# Nanobody substitutions against a bacterial SCP domain-containing protein

Target, a bacterial SCP domain-containing protein: MQSEWANRKLAPVFDEAIRQTINSLTVQPGSDEKINLTFKINNATAKPNYETEMLQMINTERQKRGLKPLVADPEMLQVARNHSQDMFAKGYFAHDDLEGKDPFDRMRAANIHFETAGENLALAQTVEIAHVNLMNSPGHRANILNPSFGRVGIGILDGGFYGLMISQEFRN

Starting nanobody, numbered sequentially along its chain: QVQLQESGGGLVQAGGSLRLSCAASGNISGIFYMGWYRQAPGKEREFVAAIERSGRTNYADSVKGRFTISRDNAKNTVYLQMNSLKPEDTAVYYCASIDEDYWGQGTQVTVSS

Structure prediction before any mutation:
């Protein structure tokens, strides 16, 4: 079973040599783990076409299993983009930001209402790599395939050489 | 490897009830959602109900209020209580681990008018 390799924290050797070759980086949903990046990017640009593409990949997975497709959520999109930008700008990769706010805190600060919500994060060279690795991780796949979710905001910032910073913000 | 074994199917008159069982064995630690699907002859397989580890449930509109999914964690078993059955509920019912894509062999439910 390949379930945990994509969710492993990058080993130290992975951090320094692999930043040029990072295939994918994730942290488990709900984890308080933080990964310090060796770079900061203040001018990464949002990629709406990649955000749309990733939503289509998610909905392909859901459709295969008879689940409702997720609807793009403009409010969650802004939460997702803001977190992806914050992680690039401040050089970290984590669900909790550097002020200790978790994804639910950020959603509430944006006045977003939910009965249930979730977050997946990825740093990867392509949307396809990110998607495959998230689907190969039981916790991340559970968010993508949650029967109770109906909406998602996907925020993808292009860090050029350093890859795509991806936040997926799910709610009912 | 996860094995799912359904039981409890059969023939029942319209308005009647059946309870399906799905026993799960193997390495079930990565499974977040267990559920039921059904497939009538000549139709695509359709979602019926799901239950999360937390106990939260989700139902297709066509069965809401009539069917109840539940679980017994000590037995690693998921149940589908089907009440007020209609002929259109006739199908092969499959247990599945929705997020891990494991499927049972199916059990026939036939609802006669």
């Amino acid at each position: 079973m390949q379930s945990e390799w994509a969710n492993r924290k990058l080993a130290p050797v992975f951090d320094e040599a692999i930043r040029q070759t990072i295939n994918s980086l994730t942290v488990q949903p709900g984890s308080d783990e933080k990964i310090n990046l060796t770079f900061k990017i203040n001018n990464a640009t949002a990629k709406p076409n990649y955000e749309t593409e990733m939503l289509q990949m998610i909905n392909t997975e859901r459709q295969k299993r008879g689940l409702k497709p997720l609807v793009a959520d403009p409010e969650m999109l802004q939460v997702a983009r803001n977190h992806s930008q914050d992680m690039f700008a401040k050089g970290y990769f984590a669900h909790d930001d550097l002020e200790g706010k978790d994804p639910f805190d950020r959603m509430r600060a944006a006045n977003i209402h939910f009965e249930t919500a979730g977050e997946n994060l990825a740093l990867a060279q392509t949307v396809e790599i990110a998607h495959v690795n998230l689907m190969n991780s039981p916790g991340h796949r559970a968010n993508i395939l949650n029967p109770s979710f109906g909406r998602v905001g996907i925020g993808i910032l292009d860090g050029g050489f350093y890859g795509l910073m991806i936040s997926q913000e799910f709610r009912n | 490897q996860v094995q799912l074994q359904e039981s409890g199917g059969g023939l029942v008159q319209a308005g009647g009830s059946l309870r399906l069982s799905c026993a799960a064995s193997g390495n079930i630690s990565g499974i977040f959602y267990m559920g039921w699907y059904r497939q009538a002859p000549g139709k695509e397989r359709e979602f019926v109900a799901a239950i999360e580890r937390s106990g939260r449930t989700n139902y297709a509109d066509s069965v809401k209020g009539r069917f109840t999914i539940s679980r017994d964690n000590a037995k690693n078993t998921v149940y589908l209580q089907m009440n007020s059955l209609k002929p259109e509920d006739t199908a092969v019912y499959y247990c599945a681990s929705i997020d891990e894509d494991y499927w049972g062999q199916g059990t026939q439910v036939t609802v006669s008018s």

All structures and binding outcomes described here were computed, not measured.

## Around the target's A142 and P147

The first step changed the binder's G to N at position 30, A to R at 50 and I to L at 98. Predicted binding was greatly reduced. The binder's A50 had rested against target P147, while G30 and I98 only grazed the target. Arginine may be too large for the alanine's place, but the variant had no reliable pose in which to check this.

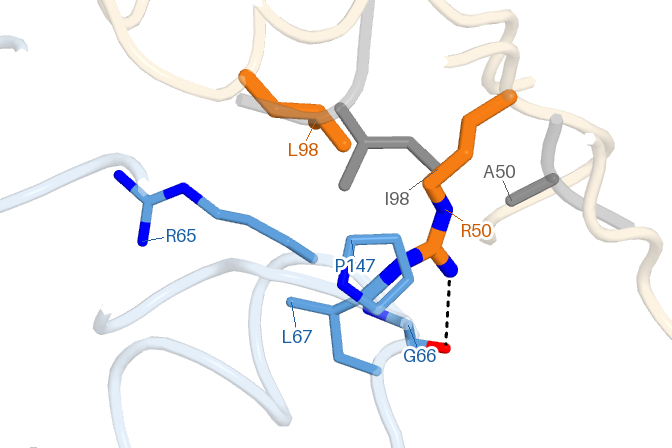
I to L at 98 and A to R at 50, with old side chains gray, new ones orange, and target R65, L67 and P147 blue. Dashes in these pictures mark polar contacts in a single prediction; the text counts only contacts that most of the models share.

Again from the starting design, Y to T at position 33, E to S at 52 and I to W at 98 ranked far worse. The binder's Y33, in CDR1, had lain against target A142, N146 and P147, hydrogen bonding to N146 and the backbone of A142. Threonine cannot cover as much surface, one possible reason why no convincing complex emerged.

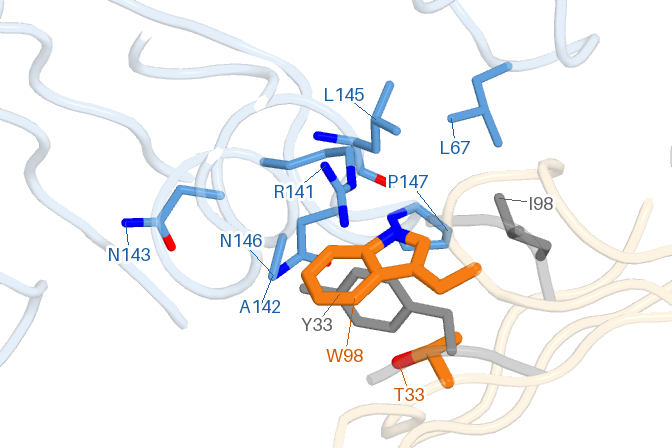
Y to T at 33 and I to W at 98, overlaid on the earlier pose near target L67, A142 and P147.

The next step combined Y to I at position 33, A to I at 50 and R to L at 56. It was predicted to impair binding severely. The binder's R56 had only skimmed target E115, T116 and S148, whereas Y33 and A50 both met target P147. Branched side chains may fit poorly around that proline, though their placement was uncertain.

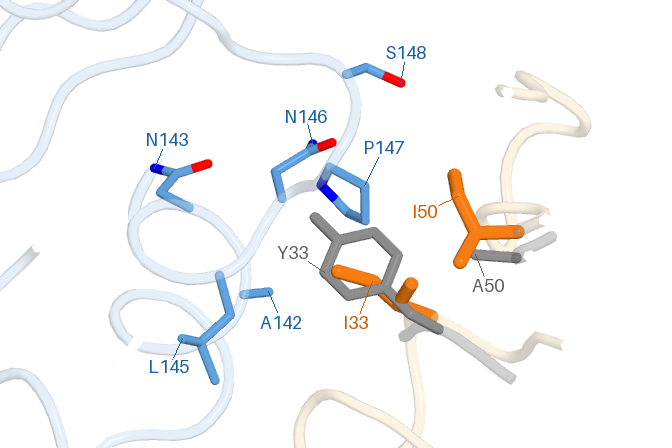
Y to I at 33 and A to I at 50, beside target A142, N146 and P147.

## CDR3 and the target's R141

With E to Y at position 52, I to Q at 98 and E to W at 100, the modelled interface deteriorated sharply. The binder's E52 had hydrogen bonded to target S148, and its E100 had formed a salt bridge with target R141. Both acids gave way to bulky rings while position 98 became polar, and without a dependable pose these effects could not be separated.

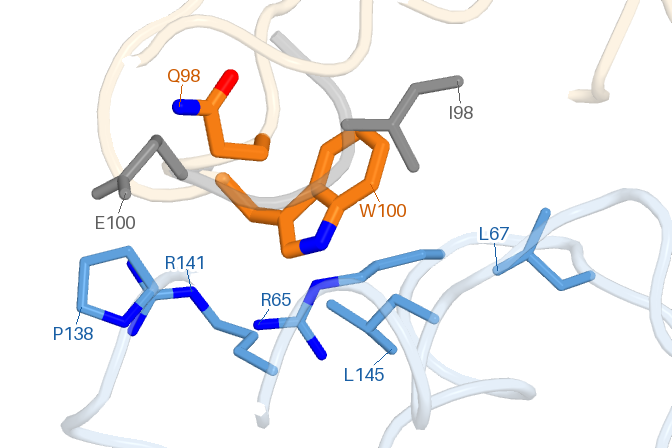
E to W at 100 and I to Q at 98, overlaid on the earlier pose near target L67, R141 and L145.

A variant with Y to F at position 33, E to S at 52 and E to M at 100 was predicted to bind far worse. It kept the ring at binder position 33 but lacked the hydroxyl, along with the acids that had engaged target S148 and R141. Losing these polar groups together may have been more than the starting interface could bear.

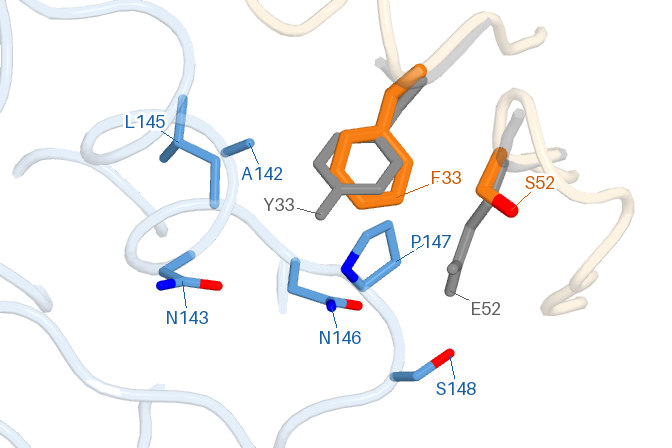
Y to F at 33 and E to S at 52, overlaid on the earlier pose near target A142, N146 and S148.

Substituting Y to W at position 33, I to V at 98 and E to Y at 100 greatly reduced predicted binding. The binder's ring facing target A142 and P147 grew, its side chain near target L67 shrank, and the charge paired with target R141 vanished. No new contacts could be assigned to show which mattered.

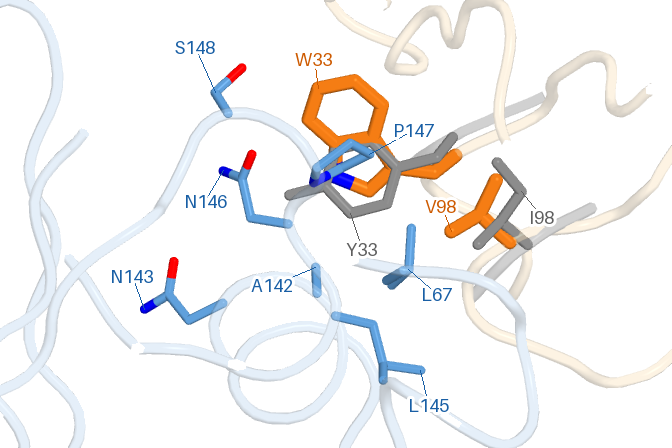
Y to W at 33 and I to V at 98, with target L67, A142 and P147.

## CDR1 and CDR2 along the target's P138 to S148

The starting design then received N to R at position 27, N to I at 58 and D to N at 99, and ranked far worse. The binder's N27 had no lasting target contact, but N58 had leaned on target P147 and hydrogen bonded to its backbone, which an isoleucine side chain cannot do. Binder D99 had bonded to target R141 through its own backbone, so that contact does not explain the loss.

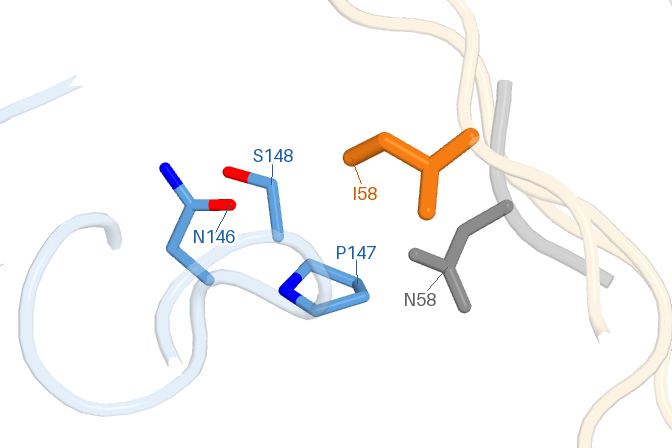
N to I at 58, beside target N146, P147 and S148.

Next came N to D at position 27, E to S at 52 and R to I at 56, which were predicted to impair binding heavily. Serine at binder position 52 may be too short to reach target S148 as glutamate had. The other substitutions altered charge at sites with little or no contact, and the variant could not be placed reliably.

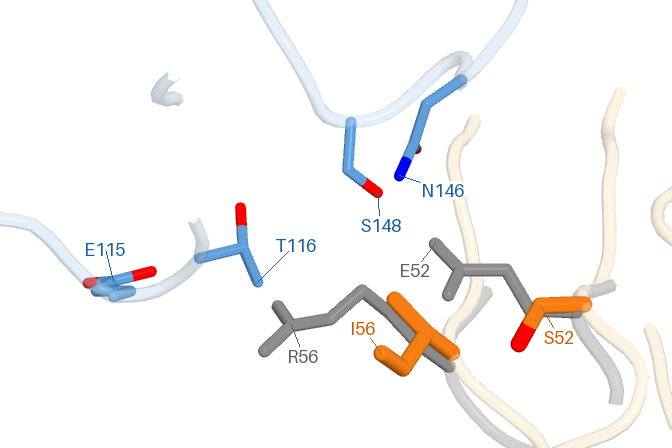
R to I at 56 and E to S at 52, with target E115, T116 and S148.

After Y to F at position 33, R to I at 56 and E to M at 100, predicted binding was essentially unchanged. The binder's F33 still covered target A142, N146 and P147 without the tyrosine's hydrogen bonds. Its M100 merely brushed target R141, and I56 stayed marginal. Binder E52 gained a hydrogen bond to target N146, perhaps offsetting the losses. The starting design remained the running best.

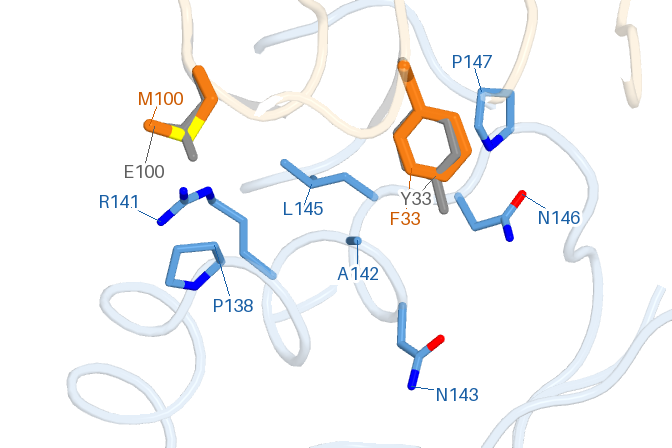
Y to F at 33 and E to M at 100, with target R141, A142, N146 and P147.

The modelled interface deteriorated greatly under F to S at position 32, E to H at 52 and R to N at 56. The binder's F32 had covered P138, G139 and A142 on a target helix. Such small residues leave a shallow surface suited to an aromatic ring, and serine would probably leave it bare.

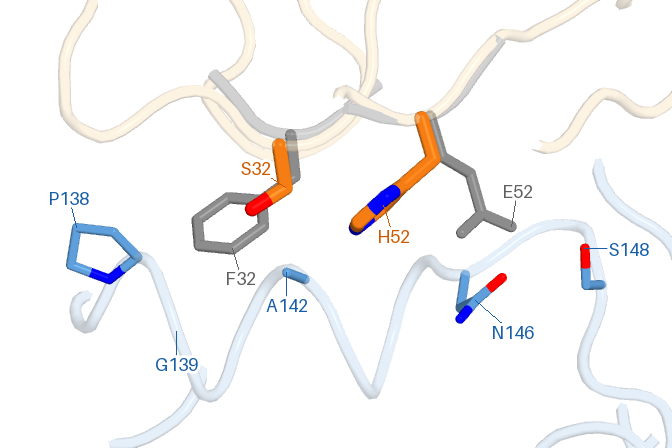
F to S at 32 and E to H at 52, with target P138, G139, A142 and S148.

A step with F to H at position 32, N to Y at 58 and D to T at 99 ranked far worse. Histidine kept a ring at the binder position facing target P138, but a smaller, more polar one, and tyrosine added bulk where N58 had met target P147. Either could have hurt, as could the branched threonine in CDR3, but no trustworthy pose was available to decide.

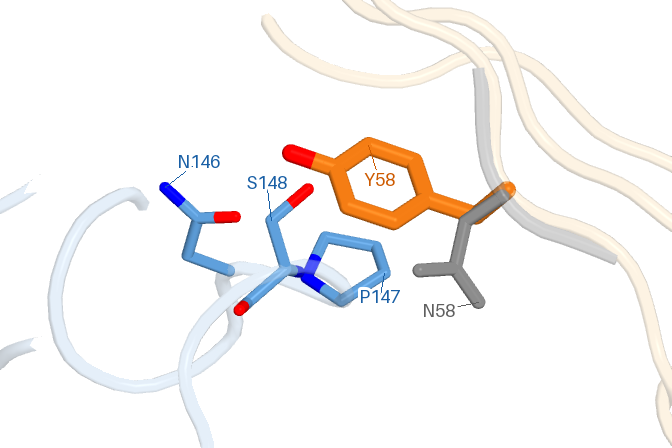
N to Y at 58, overlaid on the earlier pose near target N146, P147 and S148.

The combination of G to N at position 30, R to I at 56 and N to T at 58 was predicted to improve binding. The binder's N30 settled against target P138, which glycine had hardly reached. Its T58 lost the hydrogen bond to target P147 but stayed against the proline, I56 lightly touched target T116 and S148, and Y33 added contact with target L145. Broader packing may have outweighed the lost bond, although no single substitution can be credited. All three were carried into the new running best.

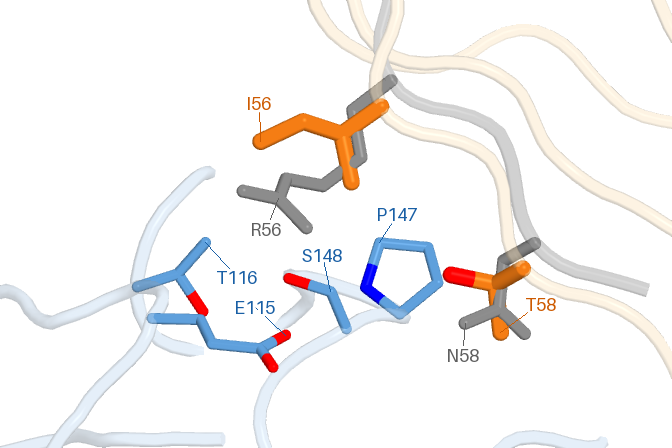
N to T at 58 and R to I at 56, with target E115, T116, P147 and S148.

On this background, N to L at position 30, I to V at 98 and D to S at 101 sharply reduced predicted binding. In the running best, binder N30 met target P138, I98 sat against target L67, and D101 formed a salt bridge with target R65. Serine cannot supply that charge and valine has less reach, either of which might explain the lack of a clear pose.

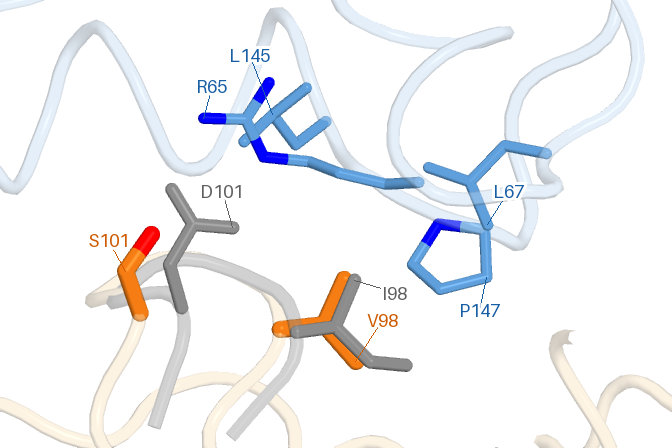
I to V at 98 and D to S at 101, with target R65, L67 and L145.

## The target's loop from N146 to S148

With Y to F at position 33, T to N at 58 and D to T at 101, the nanobody was predicted to bind far worse than the running best. Binder F33 and N58 had coexisted in an earlier, roughly neutral variant. Suspicion therefore falls on losing D101's salt bridge to target R65, though that change was not isolated.

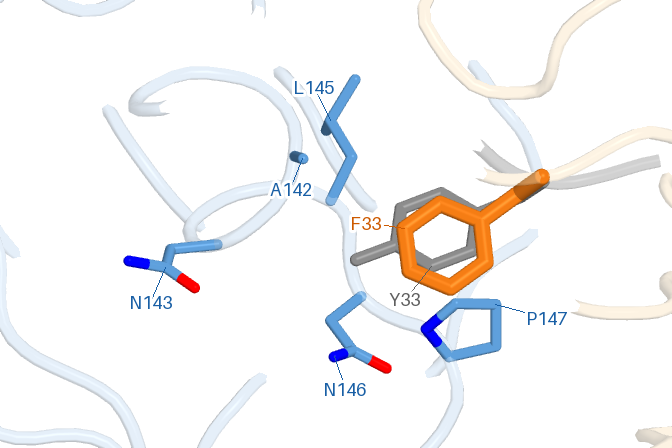
Y to F at 33, beside target A142, L145, N146 and P147.

The following step made E to N at position 52, T to F at 58 and I to N at 98, and the modelled interface deteriorated badly. The binder's compact contact with target P147 was exchanged for a large ring, and its hydrophobic partner for target L67 for an amide. Both are plausible mismatches, and the hydrogen bond to target S148 may also have suffered.

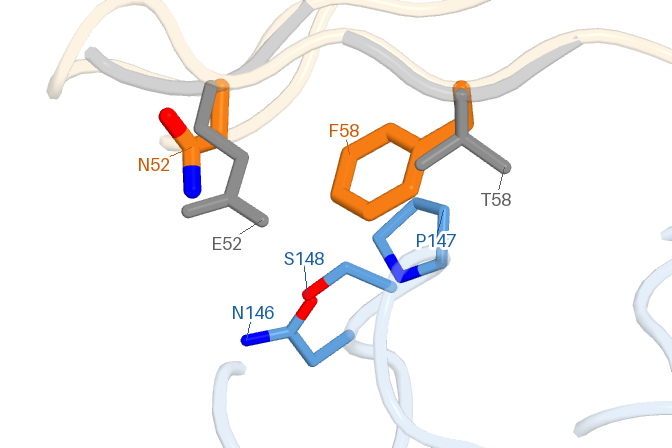
T to F at 58 and E to N at 52, overlaid on the earlier pose near target N146, P147 and S148.

Changing Y to A at position 33, E to N at 52 and I to M at 98 gave a design that ranked far worse. The binder's Y33 had spanned target A142, L145, N146 and P147. Alanine would probably leave a gap there, although the new contacts could not be established.

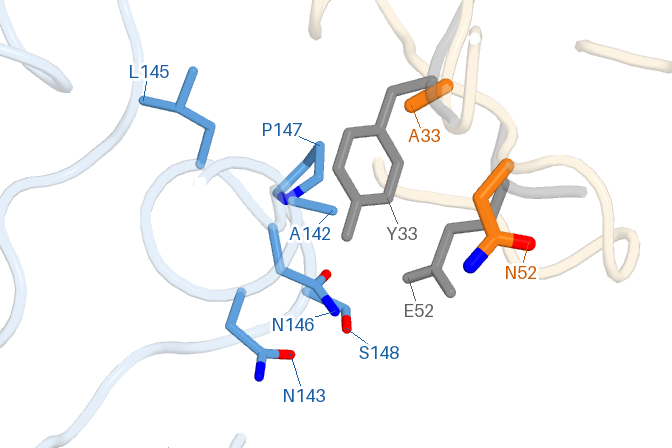
Y to A at 33 and E to N at 52, overlaid on the earlier pose near target A142, N146 and S148.

Applied to the running best, Y to F at position 33, E to S at 52 and E to M at 100 improved predicted binding. The binder's F33 stayed against target A142, N146 and P147 without hydrogen bonding, S52 made no stable contact, and M100 only grazed target R141. The gains lay elsewhere: binder I56 closed onto target T116, I98 reached target P147, and D101 formed a salt bridge with target R141, as E100 had before. The same substitutions had ranked far worse on the starting design, so their effect evidently depended on one or more of N30, I56 and T58. This variant became the running best.

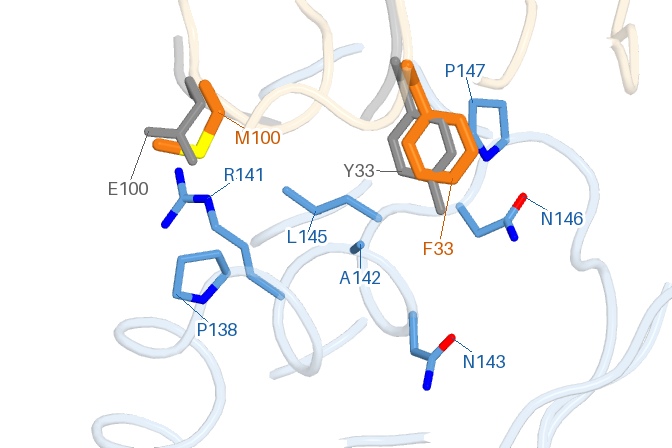
Y to F at 33 and E to M at 100, near target P138, R141, A142 and P147.

From there, F to L at position 32, F to Y at 33 and T to N at 58 were predicted to impair binding severely, and were not kept. Leucine may cover target P138, G139 and A142 less well than a flat ring. The other substitutions restored the binder's original residues beside target P147, which may no longer have suited their neighbours. No reliable pose distinguished these explanations.

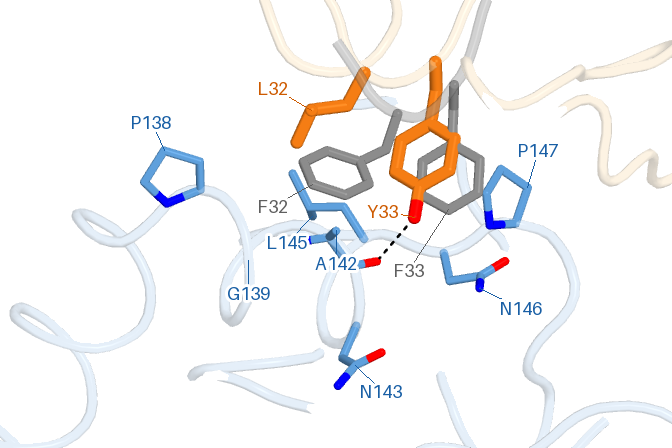
F to Y at 33 and F to L at 32, with target P138, G139, A142 and P147.

## The whole interface

The best design overall carried N30, F33, S52, I56, T58 and M100. It ranked far better than the start, and its interface was predicted with moderate confidence.

Final nanobody: QVQLQESGGGLVQAGGSLRLSCAASGNISNIFFMGWYRQAPGKEREFVAAISRSGITTYADSVKGRFTISRDNAKNTVYLQMNSLKPEDTAVYYCASIDMDYWGQGTQVTVSS

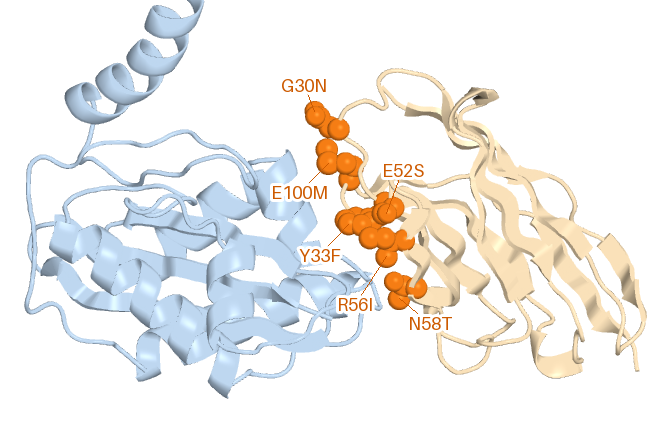
The final complex, with the target pale blue, the binder pale orange and side chains that differ from the start as orange spheres.

The predictions favor aromatic rings at binder positions 32 and 33, covering target P138, G139, A142, N146 and P147, with N30 extending the contact at P138. Around target P147 they favor the compact A50 and T58, together with I98, which also meets target L67, while I56 lies against target T116. The target's basic residues are best met by acids: binder D101 pairs with R65 and R141, and D61 with K68. Binder D99 adds a backbone hydrogen bond to target R141 and contact with L145, and the framework's Y37 and F47 support target R65 and L67 respectively.

The binder's hydroxyl at 33 and glutamates at 52 and 100 were dispensable, but only in a suitable background. Because substitutions always came in groups, the cautions are inferences. The predictions argue against replacing F32, I98 or D99, removing or enlarging the ring at 33, adding bulk at 50 or 58, and neutralizing D101.